Shaping a minibinder against a DUF695 protein

A tryptophan on a strand of the target marks this site, which also takes in nearby helices and an acidic loop. The target is a DUF695 domain-containing protein from Imperialibacter, possibly a single domain of it. Every structure and binding outcome here comes from computational prediction rather than measurement.

Target sequence: MSSNNNIFAFWSWFEDNLGRIRTVLLNPSHPDREYVVSSLDQHILAIGTFTWDIEKGMHRPWSLTISPNGDPELLEQTKAIVEQAPELADWEFYPAHQPKKQDFAFTVYDEEMNQQPVDANPWHYVLIPASGRQHTLLIEAGNCPHLDDNTLYAAVNHLVTCLLGEETKIHRIADIEIVDELDEEHHKAAKPIVQLGLGVSE

Starting minibinder, 82 residues: DDDSDDDDDSLFSSSNPIVQLMELIRFVDKEKALKIVEKFFEKQGIPEEEFDEFVEEFGDEDEIDFEAALRYLRKVLFERKR

Backbone model:
């Protein structure tokens, strides 16, 4: 079955079930919640290996994001899915996670599932050109000795996705490297992490 | 600081424990990923039988199919939050 047929089936189902979806969103205890979640998930997975999130829209009541999970090939597919979406007054549709306001003091789960504090306020970044239009993103995060490397890497990736949005991260960031302290040359180029969105958009 | 009305009350928000779990297991080997998922099930109060089923569905191959596992985990946790 072609992916276009599955995309049409998804949007047809979505449009036919708008009332049920809205009811579940407004009443999380509604008995249709499991049906809505399972059906949405099945339709999206029939198209490809995407995840999805429903949230409050920026300008409309609701948004549905269909995420490529950081994969540039999948991003082209999520764009194709959203391009076929019907125009619905209460809905915004996104092919990737959008930039979000993010607190720079937050918590993450470590590998033992214990909550650990992260304070990204003193972090700095350097953009190092890589192939094409991409960069290696070098992060100075010397205040996290309580986090193992994997947990810190996950926290940094989460923050970068929130600051840049998923599409910009896919297009412009080839790799993320984390250090406790920048060397002298990189220190001169470093900027506060809060400025990351501005620096990459060039 | 003035955006206390920022709405994270979605069905699946980025603060969802599953999203954080998937970020933790994305770059580790299969054995470590399964141990992290097992700990996650324990902390969420999910019965041991559900982890055994997860292993049957997703742990027998040389590599875990993380997107299918993500779907399974969302379904299991969503049902338990009713």
């Amino acid at each position: 079955m072609s992916s276009n047929n599955n995309i049409f089936a998804f949007w047809s189902w979505f449009e036919d079930n708008l009332g049920r979806i809205r009811t579940v969103l407004l009443n999380p205890s509604h008995p249709d919640r499991e049906y809505v979640v399972s059906s949405l998930d099945q339709h999206i997975l029939a198209i490809g290996t995407f995840t999805w999130d429903i949230e409050k829209g920026m300008h409309r009541p609701w948004s549905l994001t269909i995420s490529p999970n950081g994969d540039p090939e999948l991003l082209e597919q999520t764009k194709a899915i959203v391009e076929q979406a019907p125009e619905l007054a209460d809905w915004e549709f996104y092919p990737a996670h959008q930039p979000k306001k993010q607190d720079f003091a937050f918590t993450v789960y470590d590998e033992e599932m214990n909550q650990q504090p992260v304070d990204a306020n003193p972090w700095h970044y350097v953009l190092i050109p890589a192939s094409g239009r991409q960069h290696t993103l070098l992060i100075e995060a010397g205040n996290c000795p309580h986090l193992d490397d994997n947990t810190l890497y996950a926290a940094v990736n989460h923050l970068v996705t929130c600051l840049l949005g998923e599409e910009t991260k896919i297009h412009r960031i080839a790799d993320i490297e984390i250090v406790d302290e920048l060397d002298e040359e990189h220190h001169k180029a470093a900027k506060p992490i809060v400025q990351l969105g501005l620096g990459v958009s060039e | 600081d003035d955006d206390s009305d920022d709405d994270d009350d979605s069905l699946f928000s980025s603060s969802n424990p599953i999203v954080q779990l998937m970020e933790l297991i994305r770059f580790v080997d299969k054995e470590k990923a399964l141990k992290i998922v097992e700990k996650f099930f324990e902390k969420q109060g999910i019965p041991e039988e559900e982890f055994d089923e997860f292993v049957e569905e997703f742990g027998d191959e040389d590599e875990i199919d993380f997107e299918a596992a993500l779907r399974y985990l969302r379904k299991v946790l969503f049902e338990r939050k009713r």

Each step makes substitutions in the parent, the best binder so far, and is judged against it. Positions always refer to the binder.

Step 1 changes D to E at position 7, a loop residue without a stable target partner. Predicted binding is essentially unchanged, and the parent stays. The glutamate keeps the charge and also finds no lasting contact.

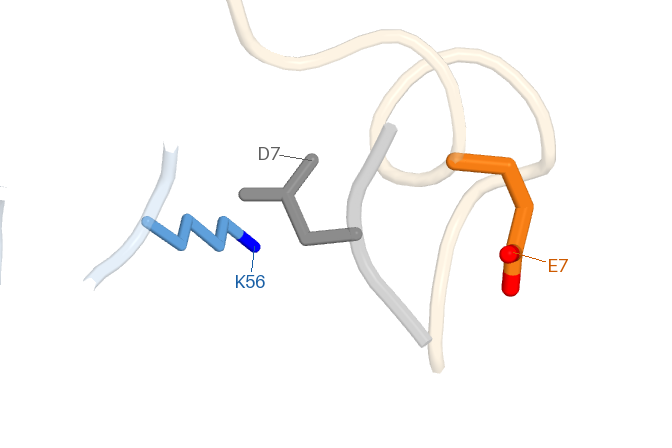
D to E at position 7 near target K56, with the old side chain gray, the new one orange and the target blue. Dashes in these pictures mark polar contacts in a single prediction; some don't hold up in repeat predictions, and the text doesn't count them.

Step 2 combines D to W at position 2, Q to Y at 20, K to R at 43 and R to D at 74. Binder D2 is unengaged, Q20 meets target Y109, K43 meets target M113 and N114, and R74 grazes target T51 and the tryptophan, W52. The variant is predicted to bind worse and is dropped. It cannot be placed reliably, so contacts offer no explanation.

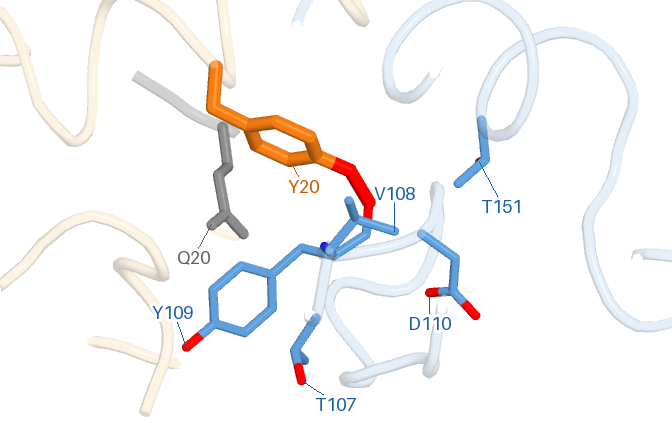
Q to Y at position 20, with target V108, Y109 and D110.

Step 3 makes Q to F at position 20 in helix 1, plus E to Y at 67 and F to I at 78 in helix 4. Binder Q20 touches target Y109, E67 target T49, and F78 target R33 and V37. The set is expected to enhance affinity and becomes the parent. F20 lies against target V108, Y109 and H158, and I78 against target E34 and V37. Y67 covers target L45 and T49 through T51, hydrogen bonding to target N69 and the T49 backbone. Both new rings plausibly bury more surface, though this step cannot divide the credit.

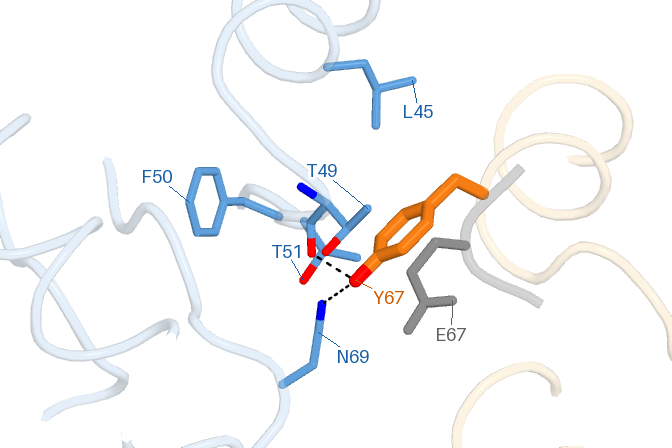
E to Y at position 67, with target L45, T49, F50, T51 and N69.

Step 4 tries D to N at position 3, F to E at 20 and V to M at 28. Binder D3 has no steady partner, F20 occupies the patch around target Y109, and loop residue V28 touches target N150. Binding is predicted to weaken greatly, so the parent stays. No dependable bound arrangement emerges, but burying a charge at 20 is a plausible cost.

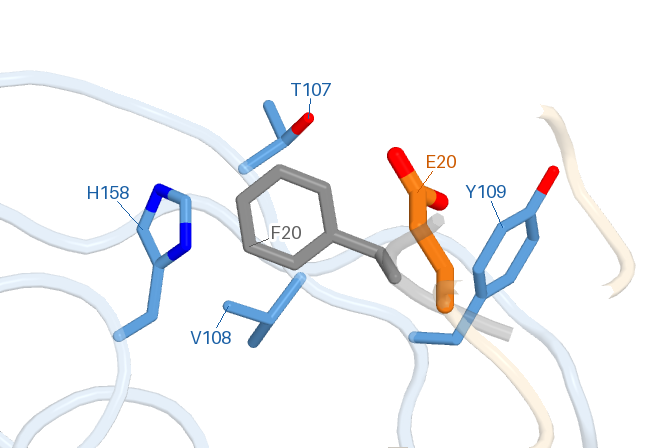
F to E at position 20, with target V108, Y109 and H158.

Step 5 changes P to R at position 17, where helix 1 rests on target Y109. This is predicted to strengthen binding and is carried forward. Arginine keeps that contact, while binder F12 gains target L40, and binder F20 and E23 gain target A154. Replacing the rigid proline may let the helix settle more snugly.

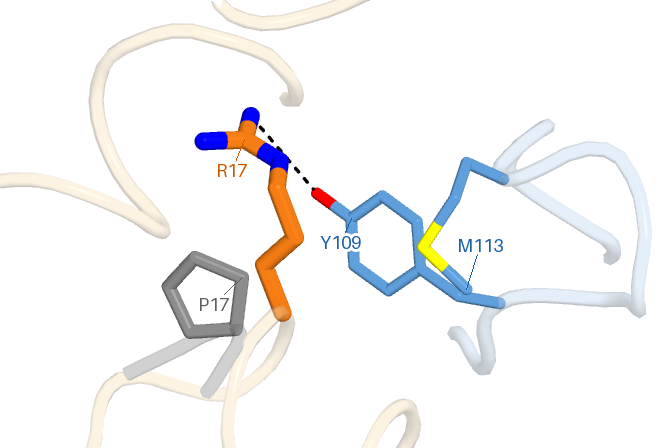
P to R at position 17, with target Y109 and M113.

Step 6 combines F to R at position 12, S to P at 13 and L to H at 70. Loop residue F12 fills a hydrophobic pocket of target V24, L25, V36, V37, L40, W52 and I54. Binder S13 skims target D53 through E55, and L70 touches target T51. The variant is predicted to bind worse and is set aside. The binder shifts: R12 pairs with target E55, P13 meets target W52, and H70 only brushes target T51. Binder S14 loses its backbone hydrogen bond to target D53, suggesting a disturbed loop.

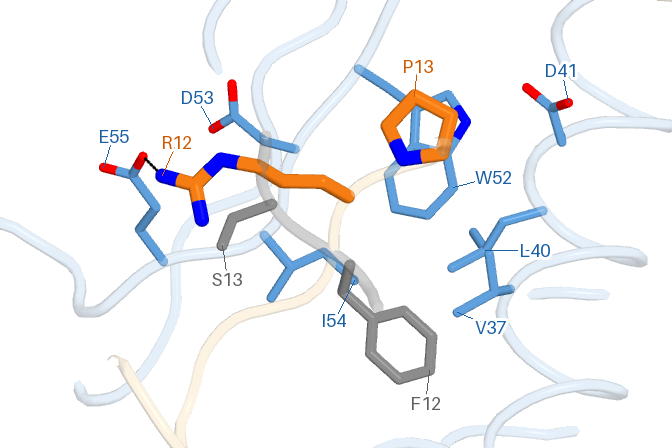
F to R at position 12 and S to P at 13, with target V37, L40 and W52 through E55.

Step 7 makes only S to P at position 13, where serine skims the target strand. The substitution is expected to reduce affinity and is not kept. Proline makes little contact, and binder S14 again loses its backbone bond. The ring probably restricts the shape of the loop.

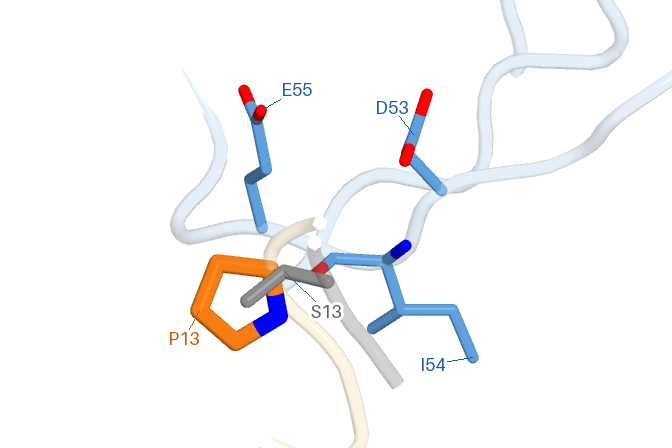
S to P at position 13, with target D53, I54 and E55.

Step 8 brings D to E at position 2, F to M at 27 and K to G at 39. Binder D2 is free, F27 touches target Y153, and K39 in helix 2 lies on target M113 and forms a salt bridge with target E112. Weaker binding is predicted, and the parent stays. M27 reaches target N150, Y153 and A154, but E2 and G39 hold nothing. Glycine is a reasonable suspect, since it removes the salt bridge and tends to loosen helices.

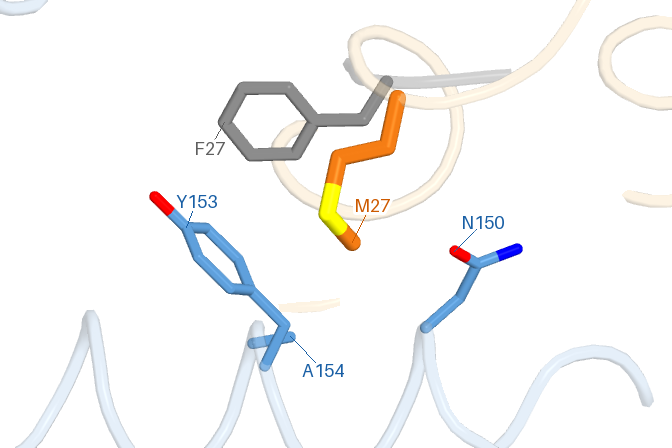
F to M at position 27, with target N150, Y153 and A154.

Step 9 tries S to E at position 14, L to Q at 21 and R to F at 26. Binder S14 hydrogen bonds to target D53, L21 grazes target M113, and R26 bonds to the backbone of target N69. The variant is predicted to bind far worse and is dropped. Its placement is too uncertain to show why, although glutamate beside target D53 could be repelled.

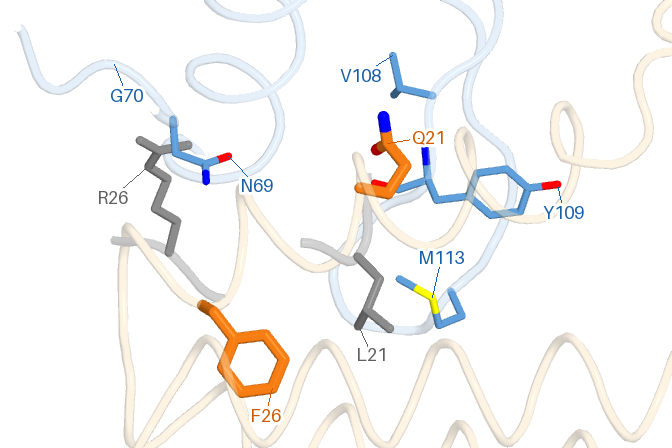
L to Q at position 21 and R to F at 26, overlaid on the parent's pose, with target N69, Y109 and M113.

Step 10 changes F to Q at position 20, where the ring contacts target V108, Y109, A154 and H158. This is expected to reduce affinity sharply, so F20 stays. Glutamine retains only Y109 of these partners, and the binder shifts. This single substitution suggests that the patch rewards a nonpolar ring, consistent with the glutamate and tyrosine variants, although both carried other substitutions.

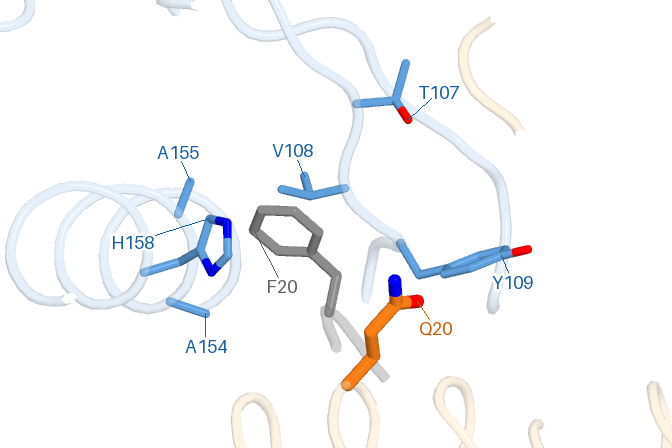
F to Q at position 20, with target V108, Y109, A154 and H158.

Step 11 makes only F to R at position 12, the residue filling the hydrophobic pocket. Predicted affinity is about the same, and the parent is retained. The binder shifts, R12 forms a salt bridge with target D53, and binder L11 reaches target L25 and W52. These contacts may compensate for the missing ring. Binder S14 loses its backbone bond here too, so that loss alone cannot explain the proline result.

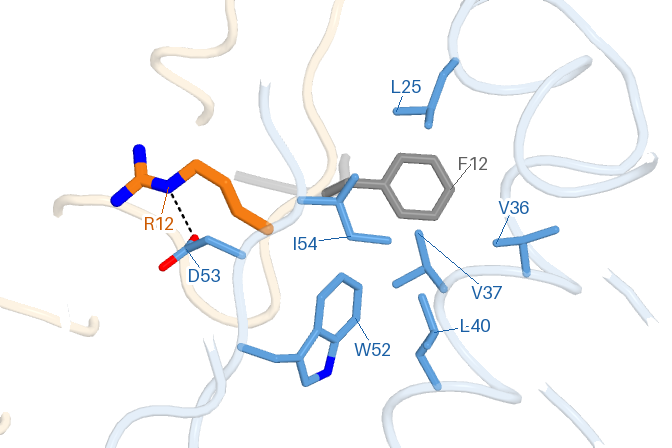
F to R at position 12, with target L25, V37, W52 and D53.

Step 12 changes R to V at position 74 in helix 4. The arginine lies against target V37 and W52, bonds to the W52 backbone and pairs with target D41. The substitution is predicted to weaken binding and is discarded. Valine makes no lasting contact, probably because it is short and has no polar group.

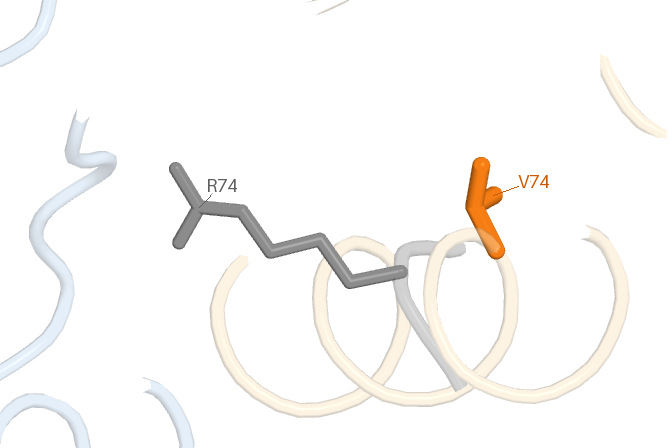
R to V at position 74, with the parent overlaid on the new pose and no target residue near enough to draw.

Step 13 combines D to V at position 6, F to L at 27, L to H at 70 and R to Q at 82. Binder D6 hydrogen bonds to target Q115, F27 touches target Y153, L70 touches target T51, and R82 sits near the similarly charged target R33. The variant is predicted to bind better and becomes the parent. L27 contacts target N150 and Y153, H70 keeps target T51, and V6 and Q82 are free. Binder E23 gains a hydrogen bond to target N157. Less repulsion or a better seated helix 1 could contribute, but no substitution is isolated.

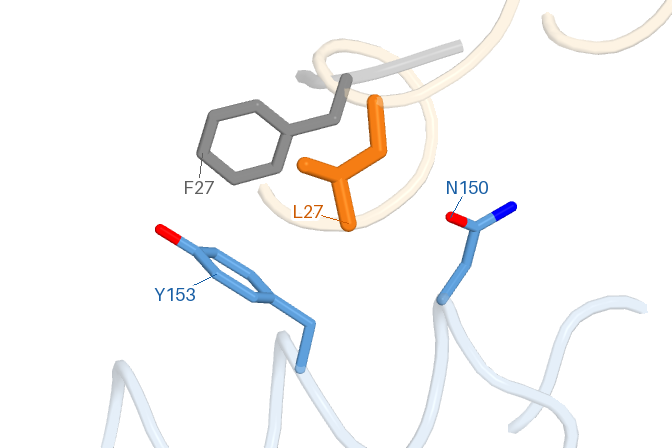
F to L at position 27, with target N150 and Y153.

Step 14 tries S to D at position 4, D to A at 8 and S to P at 13. Of these loop residues, only S13 has a steady partner, target D53. Much weaker binding is predicted, and the parent stays. The binder moves, with A8 on target E55, P13 on target R33 and D4 free. Backbone bonds from binder F12 and S14 to the target strand disappear, again suggesting that proline distorts the loop.

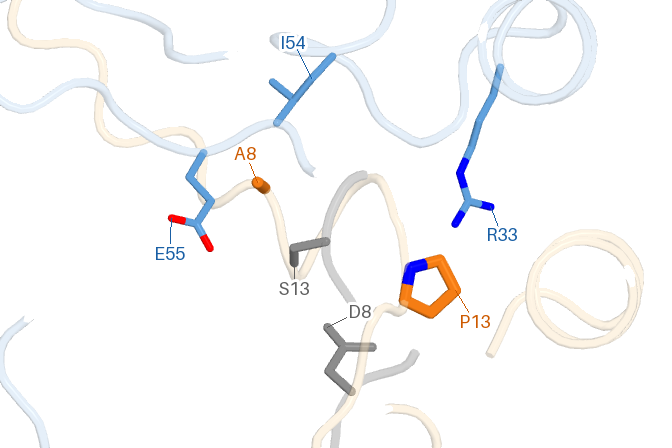
S to P at position 13 and D to A at 8, with the parent overlaid on the new pose, near target R33, I54 and E55.

Step 15 joins F to R at position 12, S to P at 13 and K to R at 81. Binder F12 fills its pocket, S13 touches target D53, and K81 grazes target R33. Together they are expected to reduce affinity and are not kept. In a shifted arrangement, R12 pairs with target E55, P13 meets target W52, and R81 brushes target E34 and V37. Given steps 7 and 11, proline is the likeliest cause.

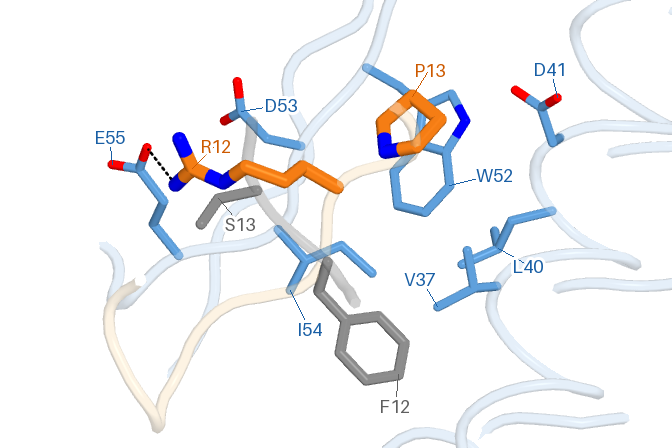
F to R at position 12 and S to P at 13, with target V37, L40 and W52 through E55.

The best design comes from step 13 and is predicted to bind far better than the start, with a confidently modelled interface. It carries the new residues V6, R17, F20, L27, Y67, H70, I78 and Q82.

Final sequence: DDDSDVDDDSLFSSSNRIVFLMELIRLVDKEKALKIVEKFFEKQGIPEEEFDEFVEEFGDEDEIDFYAAHRYLRKVLIERKQ

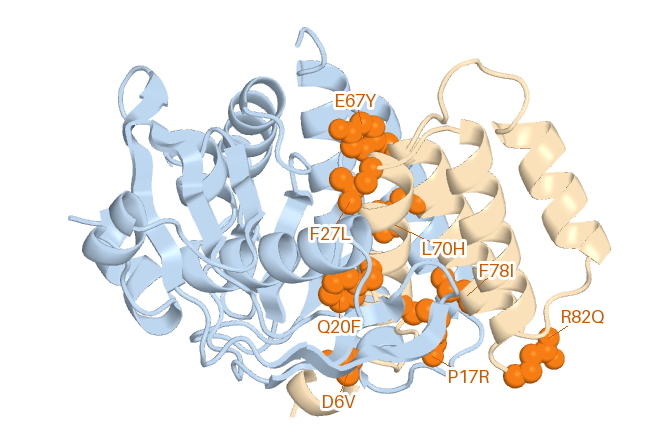
The final complex, with the target pale blue, the binder pale orange and side chains that differ from the start as orange spheres.

The predictions favor a nonpolar ring at position 20 against target V108, Y109, A154 and H158, arginine over proline at 17, and a long, positive side chain at 74 reaching target W52 and D53. Phenylalanine at 12 fills the hydrophobic pocket, though arginine is tolerated with rearrangement. With support only from grouped substitutions, they also favor tyrosine at 67, leucine at 27, isoleucine at 78, a neutral residue at 82 and lysine at 39 facing the target's acidic loop. They disfavor proline at 13, glutamine and probably a negative charge at 20, and a short side chain at 74.